The target is a YdhG-like domain-containing protein, possibly just one domain of it. The site in question combines strands bearing aromatic and aliphatic side chains with loops that carry several charged ones.

Target sequence: METIQLKDPNTPPSDEVLANVLGDSYDAFDELMKTVAEPPYELLAGWNYYKDGKAWLCKVQFKKKTVFWLSVWNQYFKTAFYFTKKTKPGVMELDIDDAIKSEFDQKELTGKLIPLVINVTGKEQLKDLLTIVEYKKRLK

The binder is a nanobody, starting from this sequence: QLQLVESGGGLVQAGGSLRLSCTASGSTADMGWFRQGPGKEREFVAYIYWLIRATYYADSVKGRFTISRDNAKNTLYLQMNSLKSEDTAVYYCAALPLFFSTSLVWGKGTRVTVSS

Folding the sequences together gives this model.
């Protein structure tokens, strides 16, 4: 059973805490977050503890627009992007791993928003993630 | 394993009101209501996106239906007002058991029949 990490409100996520939990995936996390903070992406990351979910989550924004959410799990992290029926075709046209597109396309219709979720374990996945970040940033 | 149990369905006259409840066996992230009318595909009714703190409604029910949740009781509600015959359907509760989960868990459904 998957268990979300960073559940103690009194232990904010430091580099040491994140490295310990993410293990071999920490290098991918560190590279992703440093890359998106710099030009041309210039995203701002913010960690908050959410009481009703009992975990620290990271919201990554461009100006006031949320680009993705990040959650920390044992030995990996998840990124979640939210798209709509209108923006879904653009995702399907991206030059990214077909497995990502297949999973996204299989999502049950939950309403107006469709989550794209990636379990990230290694740096080899960052090219696709950054492609999705660029697409999300262009949307209104 | 997360389990969802709906209740509150029944027979009601057009223009009437009904309140559905869905009790979850544990904590959930997103929750929502879906319905399937006779000979139709299942459709979205109302949904709460936990992560973004947003609530959405199908156009056909906006202004008439209100979704809410009580996290202390692990219970989701659907208040249905100004009911119409086209609201006749089996109503299903659905939930994501964990943050960033990929699959919804579904209840067995509760039948709502709106008579004219």
């Amino acid at each position: 059973m998957e268990t979300i990490q960073l559940k103690d409100p009194n232990t904010p996520p430091s580099d040491e805490v994140l490295a310990n939990v993410l293990g071999d995936s920490y290098d991918a996390f560190d590279e992703l977050m440093k890359t998106v903070a710099e030009p041309p992406y210039e995203l701002l990351a913010g960690w908050n503890y959410y009481k009703d979910g009992k975990a620290w989550l990271c919201k990554v924004q461009f100006k006031k627009k949320t680009v993705f959410w990040l959650s920390v799990w044992n030995q990996y992290f998840k990124t979640a992007f939210y798209f709509t029926k209108k923006t879904k075709p653009g995702v399907m046209e991206l030059d990214i791993d077909d497995a990502i597109k297949s999973e996204f396309d299989q999502k049950e219709l939950t309403g107006k928003l469709i989550p794209l979720v990636i379990n990230v374990t290694g740096k080899e996945q960052l090219k696709d993630l950054l492609t999705i970040v660029e697409y999300k940033k262009r949307l209104k | 394993q997360l389990q969802l149990v709906e209740s509150g369905g029944g027979l009601v006259q057009a223009g009437g009101s009904l309140r559905l409840s869905c009790t979850a066996s544990g904590s959930t992230a997103d929750m929502g209501w879906f319905r399937q009318g006779p000979g139709k595909e299942r459709e979205f009714v109302a949904y709460i996106y936990w992560l973004i703190r947003a609530t959405y409604y199908a156009d056909s029910v906006k202004g008439r239906f209100t979704i809410s949740r009580d996290n202390a009781k692990n219970t989701l509600y659907l208040q249905m007002n100004s009911l119409k015959s086209e609201d006749t359907a089996v109503y299903y509760c659905a939930a994501l058991p964990l943050f960033f989960s990929t699959s919804l868990v579904w209840g067995k459904g509760t039948r709502v029949t709106v008579s004219s």

Every structure and outcome described here is computed, and none is measured. Residues are numbered sequentially along each chain, without an antibody numbering scheme. Each design makes one edit to the template, meaning the best nanobody so far.

## Design 1: Y56M

Binder Y56, just past the second binding loop (CDR2), rests against target K112 and L113. Can a flexible methionine stand in for the ring?

Result: The two are about level by the score, so the template stays. M56 touches the same pair, and binder T102 picks up target K107. The ring itself appears dispensable.

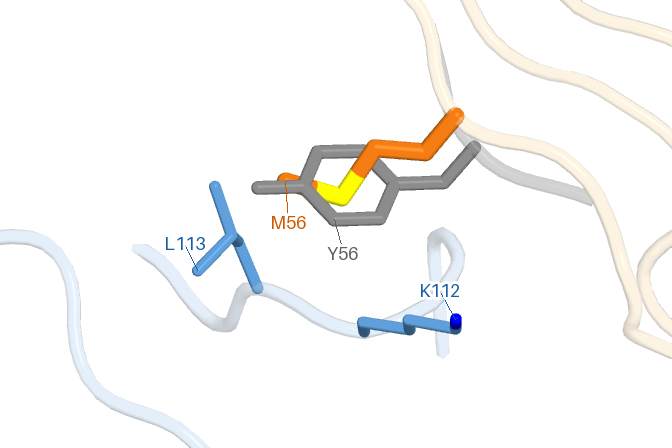
Y56M, with the old side chain gray, the new one orange, and target K112 and L113 blue. These views use one predicted model apiece and draw its polar contacts as dashes; the discussion ignores those that don't recur across predictions.

## Design 2: R53G

In CDR2, binder R53 forms a salt bridge with target D52. What happens when glycine removes the side chain?

Result: This design is inferior by the score, and R53 stays. The binder cannot be placed reliably on the target. Losing the charge pair may be responsible, as may the freedom glycine gives the backbone.

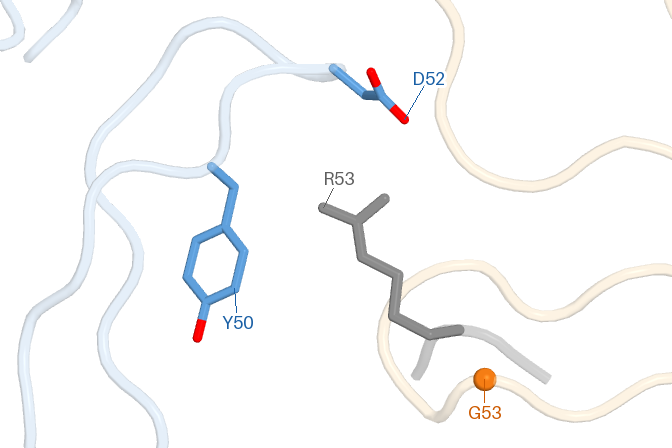
R53G beside target Y50 and D52.

## Design 3: L98A

Binder L98, in the third binding loop (CDR3), leans on target W73. How does trimming it to a methyl group play out?

Result: Alanine is superior by the score and enters the template. A98 touches both W73 and I4 of the target. Binder L51 gains target Y50 and L57, and binder Y56 gains G111, while binder W50 loses its packing with Y50 and G53 and its hydrogen bond to D52. The smaller residue may let the loops settle differently.

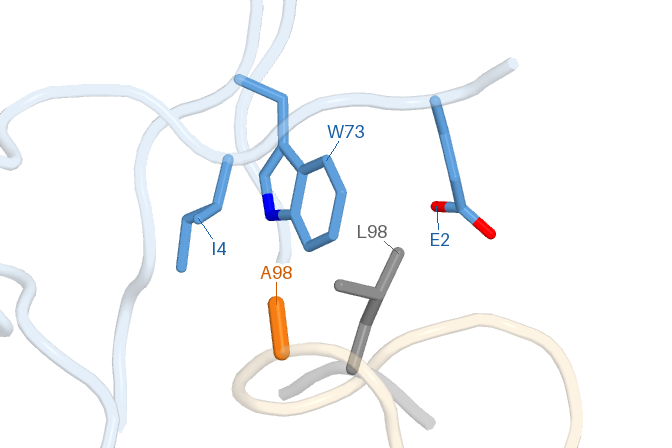
L98A with target E2, I4 and W73.

## Design 4: F99E

Next door, binder F99 lies against target I4, Y50, G53 and L57. The site also holds several lysines, so does a negatively charged glutamate suit it?

Result: By the score, the edit is inferior, and it is dropped. E99 only grazes target I4, L57, W73 and K78, and binder L51, I52 and Y56 each lose some packing. A charged group probably cannot replace a broad ring on this largely nonpolar patch.

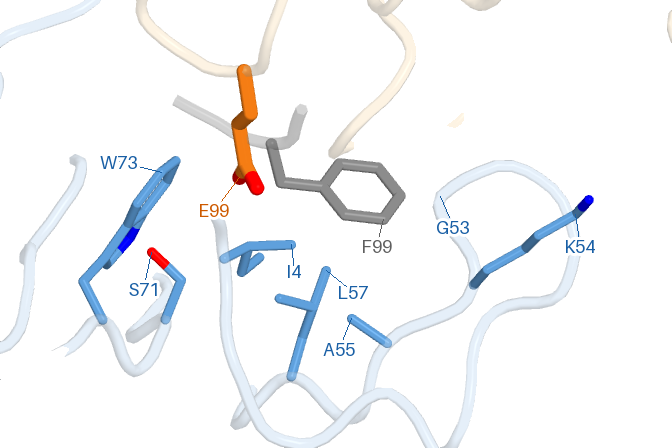
F99E among target residues including I4, G53, L57 and W73.

## Design 5: Y56S

Binder Y56 now contacts target G111, K112 and L113. What does a small, polar serine do against this loop?

Result: The design is superior by the score and becomes the template. S56 hydrogen-bonds to the backbone of target K112. Binder W50 regains its bond to target D52, and binder I52 meets target W69. Since methionine kept the packing without benefit, the gain plausibly comes from a short hydroxyl group reaching the backbone.

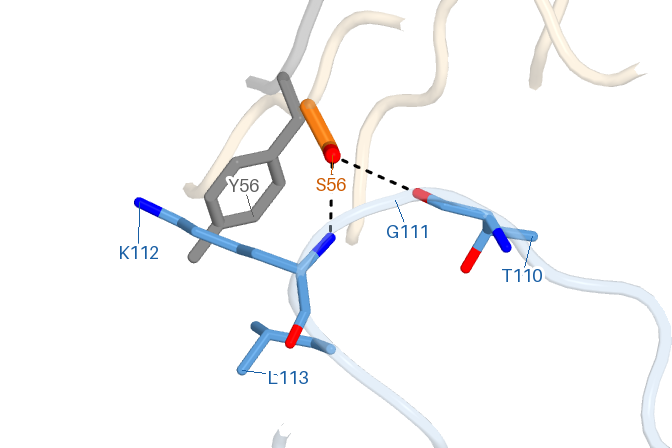
Y56S along target T110, G111, K112 and L113.

## Design 6: L51F

In CDR2, binder L51 nestles among target Y50, L57 and W69. Is phenylalanine a match for these mostly aromatic neighbours?

Result: It is far inferior by the score, and leucine remains. No dependable binding arrangement emerges. Both residues are nonpolar, so the likely problem is the size and flat shape of the ring.

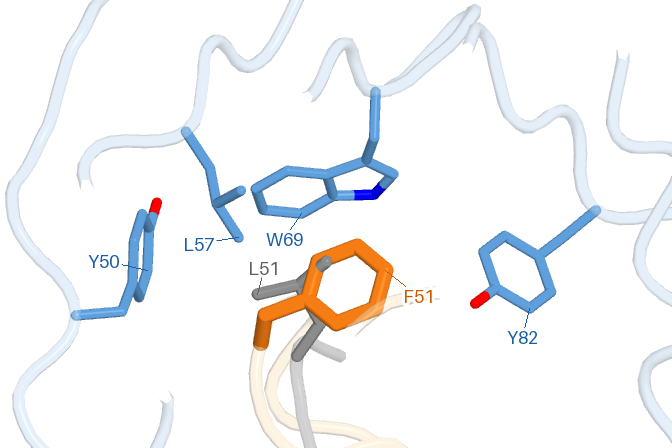
L51F amid target Y50, L57, W69 and Y82.

## Design 7: L104H

Binder L104, late in CDR3, just brushes target E108. Does histidine, which can donate a hydrogen bond, make a difference?

Result: The score is essentially unchanged, and the template keeps leucine. H104 only skims target E108 and T110, and a salt bridge from binder R42 to E108 disappears. The position seems too peripheral to matter much.

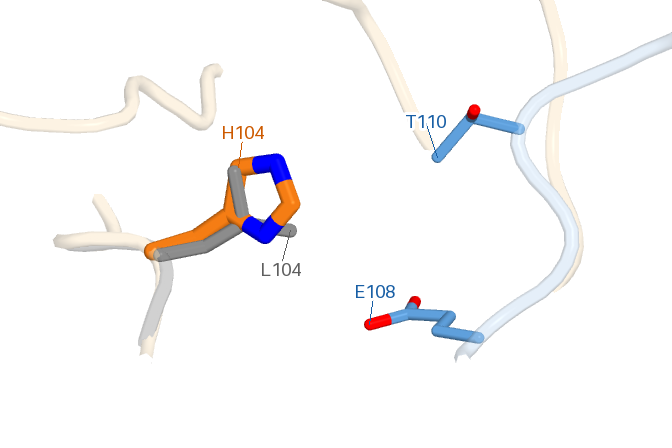
L104H near target E108 and T110.

## Design 8: F99N

Binder F99 still covers target I4, Y50, G53 and L57. How does asparagine, polar but uncharged, fare here?

Result: Far inferior by the score, this design is set aside. Its placement on the target is uncertain. Together with glutamate, it suggests that the main cost is losing the large nonpolar surface, whatever the charge.

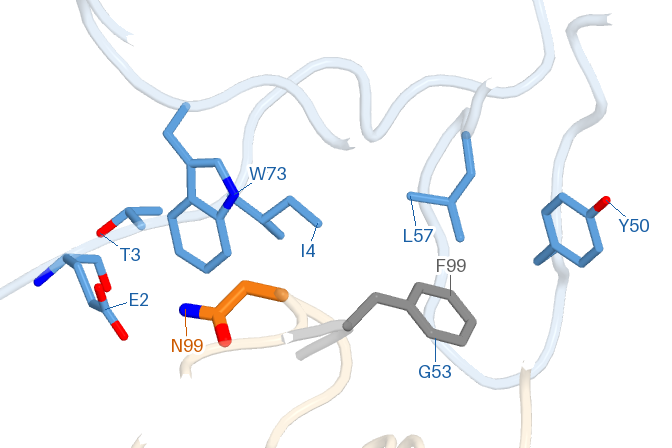
F99N, laid onto the template's pose, with target residues including I4, Y50, G53 and L57.

## Design 9: I52E

Binder I52 in CDR2 sits against target W69, Y82 and L113. What comes of putting a carboxylate in that company?

Result: Glutamate is superior by the score and is carried forward. E52 hydrogen-bonds to W69 while still touching Y82 and L113. Binder S56 adds packing with target K112, though binder R42 and W106 let go of target E108. Tryptophan has an NH donor on its ring, and glutamate probably satisfies it while its methylene groups preserve the packing.

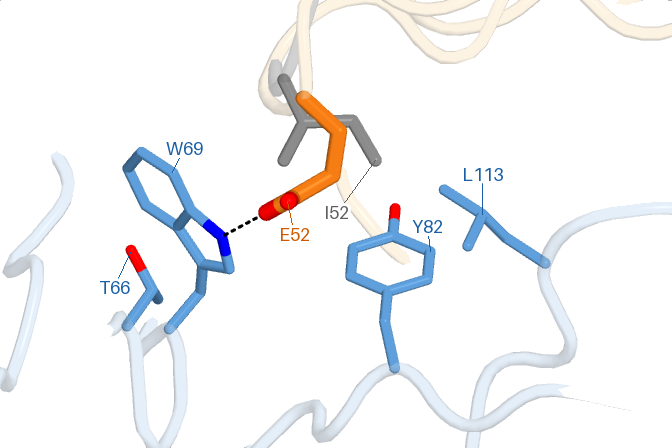
I52E with target T66, W69, Y82 and L113.

## Design 10: Y49D

Binder Y49, early in CDR2, hydrogen-bonds to the backbone of target T110 and L113 and to the T110 side chain, and also lies against L113. Can aspartate take over?

Result: The design is far inferior by the score, so Y49 is retained. The prediction settles on no trustworthy pose. Aspartate is presumably too short for those bonds, and it lacks both the ring and the hydroxyl donor.

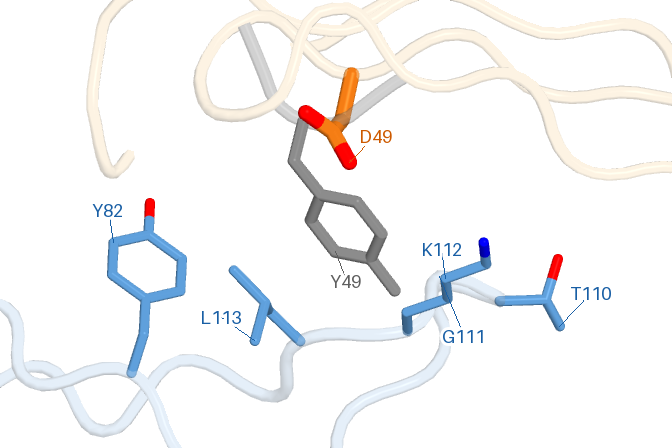
Y49D beside target Y82 and the loop from T110 to L113.

## Design 11: F99T

Threonine offers a methyl group as well as a hydroxyl. Can it serve where binder F99 meets target I4, Y50, G53 and L57?

Result: By the score it is far inferior, and phenylalanine stays. T99 makes only glancing contact with target W73. Binder F34 and W50 gain some packing, but S27 and L51 lose some, and binder Y49 loses its bond to the target T110 side chain. Threonine seems too small to span the patch.

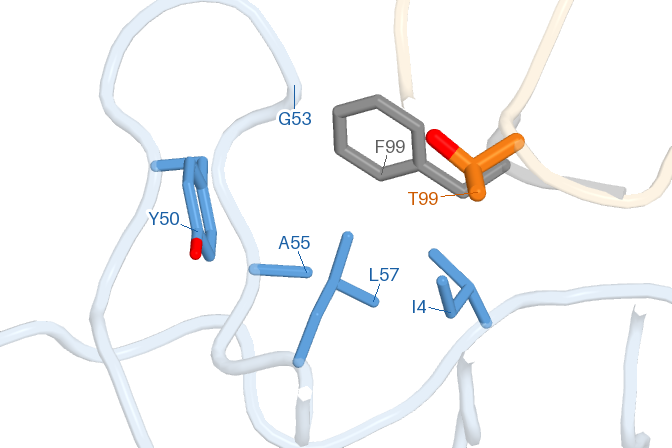
F99T facing target I4, Y50, G53, A55 and L57.

## Design 12: T28P

Binder T28, in the first binding loop (CDR1), lightly touches target D52 and G53. What does proline change?

Result: This edit is far inferior by the score and is not kept. P28 still grazes D52. Elsewhere, binder S56 loses a bond to the target T110 backbone and its packing with K112, and binder K62 approaches the like-charged K112. The local contacts do not explain so large a drop, though proline may distort the loop.

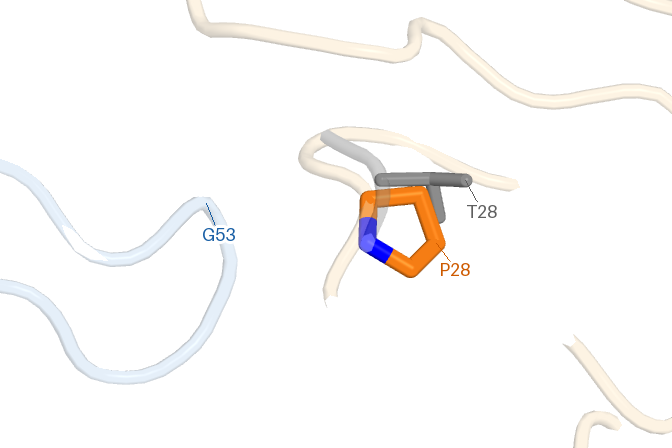
T28P next to target G53.

## Design 13: Y49K

Lysine is long and can donate hydrogen bonds. Can it reproduce the links from binder Y49 to target T110 and L113?

Result: Lysine is far inferior by the score, leaving the template as it is. No reliable complex is predicted. With both charges faring poorly, the position likely depends on a rigid ring holding a hydroxyl in place.

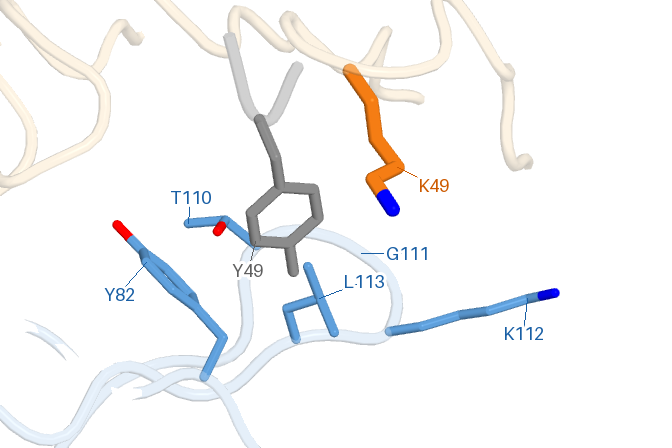
Y49K with target Y82, T110, G111, K112 and L113.

## Design 14: L51R

Arginine can stack its charged group on aromatic rings. How does it do in place of binder L51, against target Y50, L57 and W69?

Result: The design is far inferior by the score, and L51 stays. The binder's position is left unresolved. Like phenylalanine, arginine may be too big for the space, and burying its charge would add a further cost.

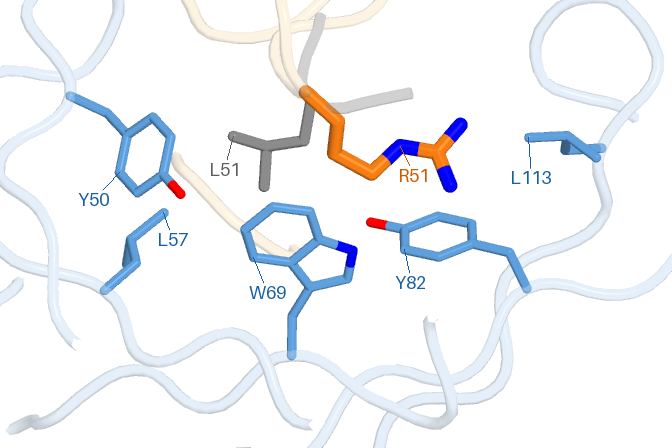
L51R among target Y50, L57, W69, Y82 and L113.

## Design 15: A98G

Binder A98 touches target I4 and W73. What follows from going one step smaller?

Result: Glycine is far inferior by the score, so alanine remains. G98 holds no consistent contact with the target. Contacts shift elsewhere too: binder L51 trades target Y50 for Y82, and binder Y49 trades its bond to the T110 side chain for one to the G111 backbone. The methyl group probably both fills a small space and steadies CDR3.

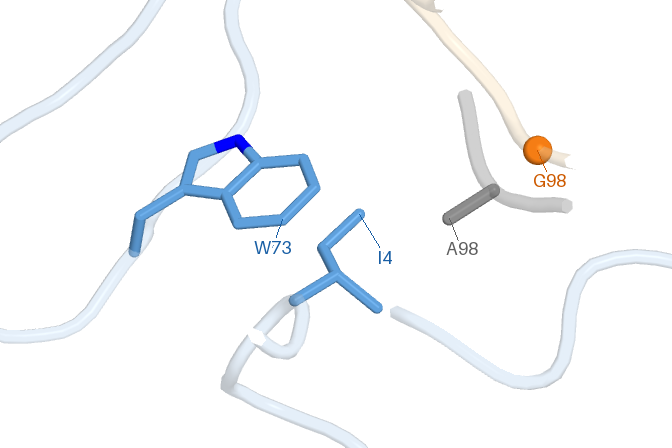
A98G near target I4 and W73.

## Design 16: W50V

Binder W50 in CDR2 presses against target D52 and hydrogen-bonds to it. What is the effect of a compact, nonpolar valine?

Result: Valine is superior by the score and joins the template. V50 still touches D52 but without the hydrogen bond, and binder S56 loses its bond to the target T110 backbone. These contacts do not account for the gain, although a smaller residue may be easier to accommodate.

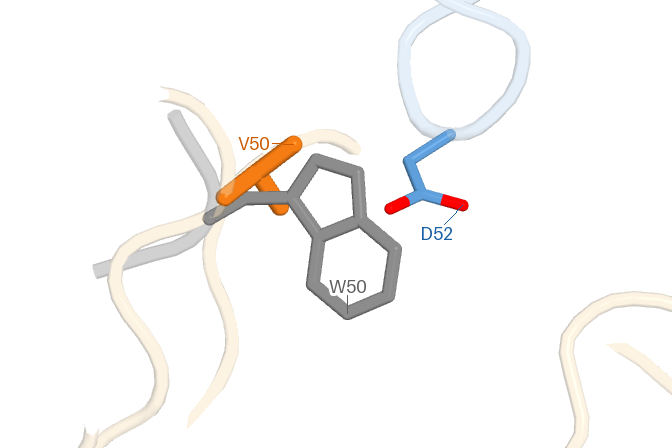
W50V beside target D52.

## What this target wants

The best design overall carries W50V/I52E/Y56S/L98A. It is far superior to the start by the score, and its interface is predicted with confidence.

Final sequence: QLQLVESGGGLVQAGGSLRLSCTASGSTADMGWFRQGPGKEREFVAYIYVLERATSYADSVKGRFTISRDNAKNTLYLQMNSLKSEDTAVYYCAALPAFFSTSLVWGKGTRVTVSS

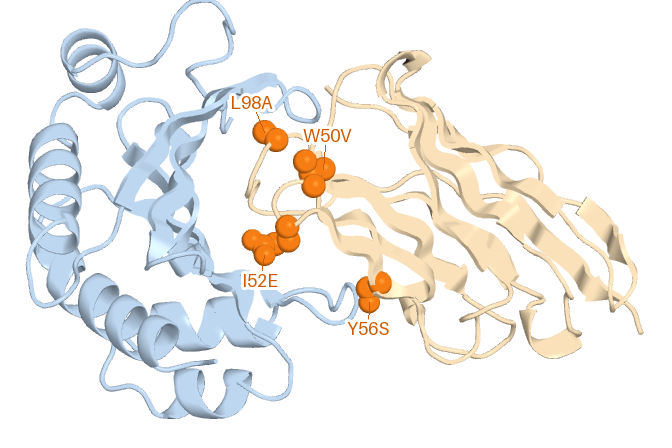
The final complex, with the target pale blue, the binder pale orange and the side chains of W50V/I52E/Y56S/L98A as orange spheres.

The predictions favor closely fitted nonpolar side chains over the target's strands. On the binder, that means leucine at 51 against target Y50, L57 and W69, phenylalanine at 99 over target Y50, G53 and L57, and a small alanine at 98 by target I4. Binder F100 also covers target W69, A80, Y82 and V117, though no design tests it.

Around that core, they favor polar groups with the reach to meet a specific partner: tyrosine at 49 and serine at 56 for the backbone of the target loop from T110 to L113, and glutamate at 52 for target W69. Near target D52, valine is preferred to tryptophan at binder position 50, and arginine to glycine at 53.

For predicted binding, the binder edits to avoid are charged residues at 49, larger ones at 51, smaller polar ones at 99, glycine at 98 and proline at 28.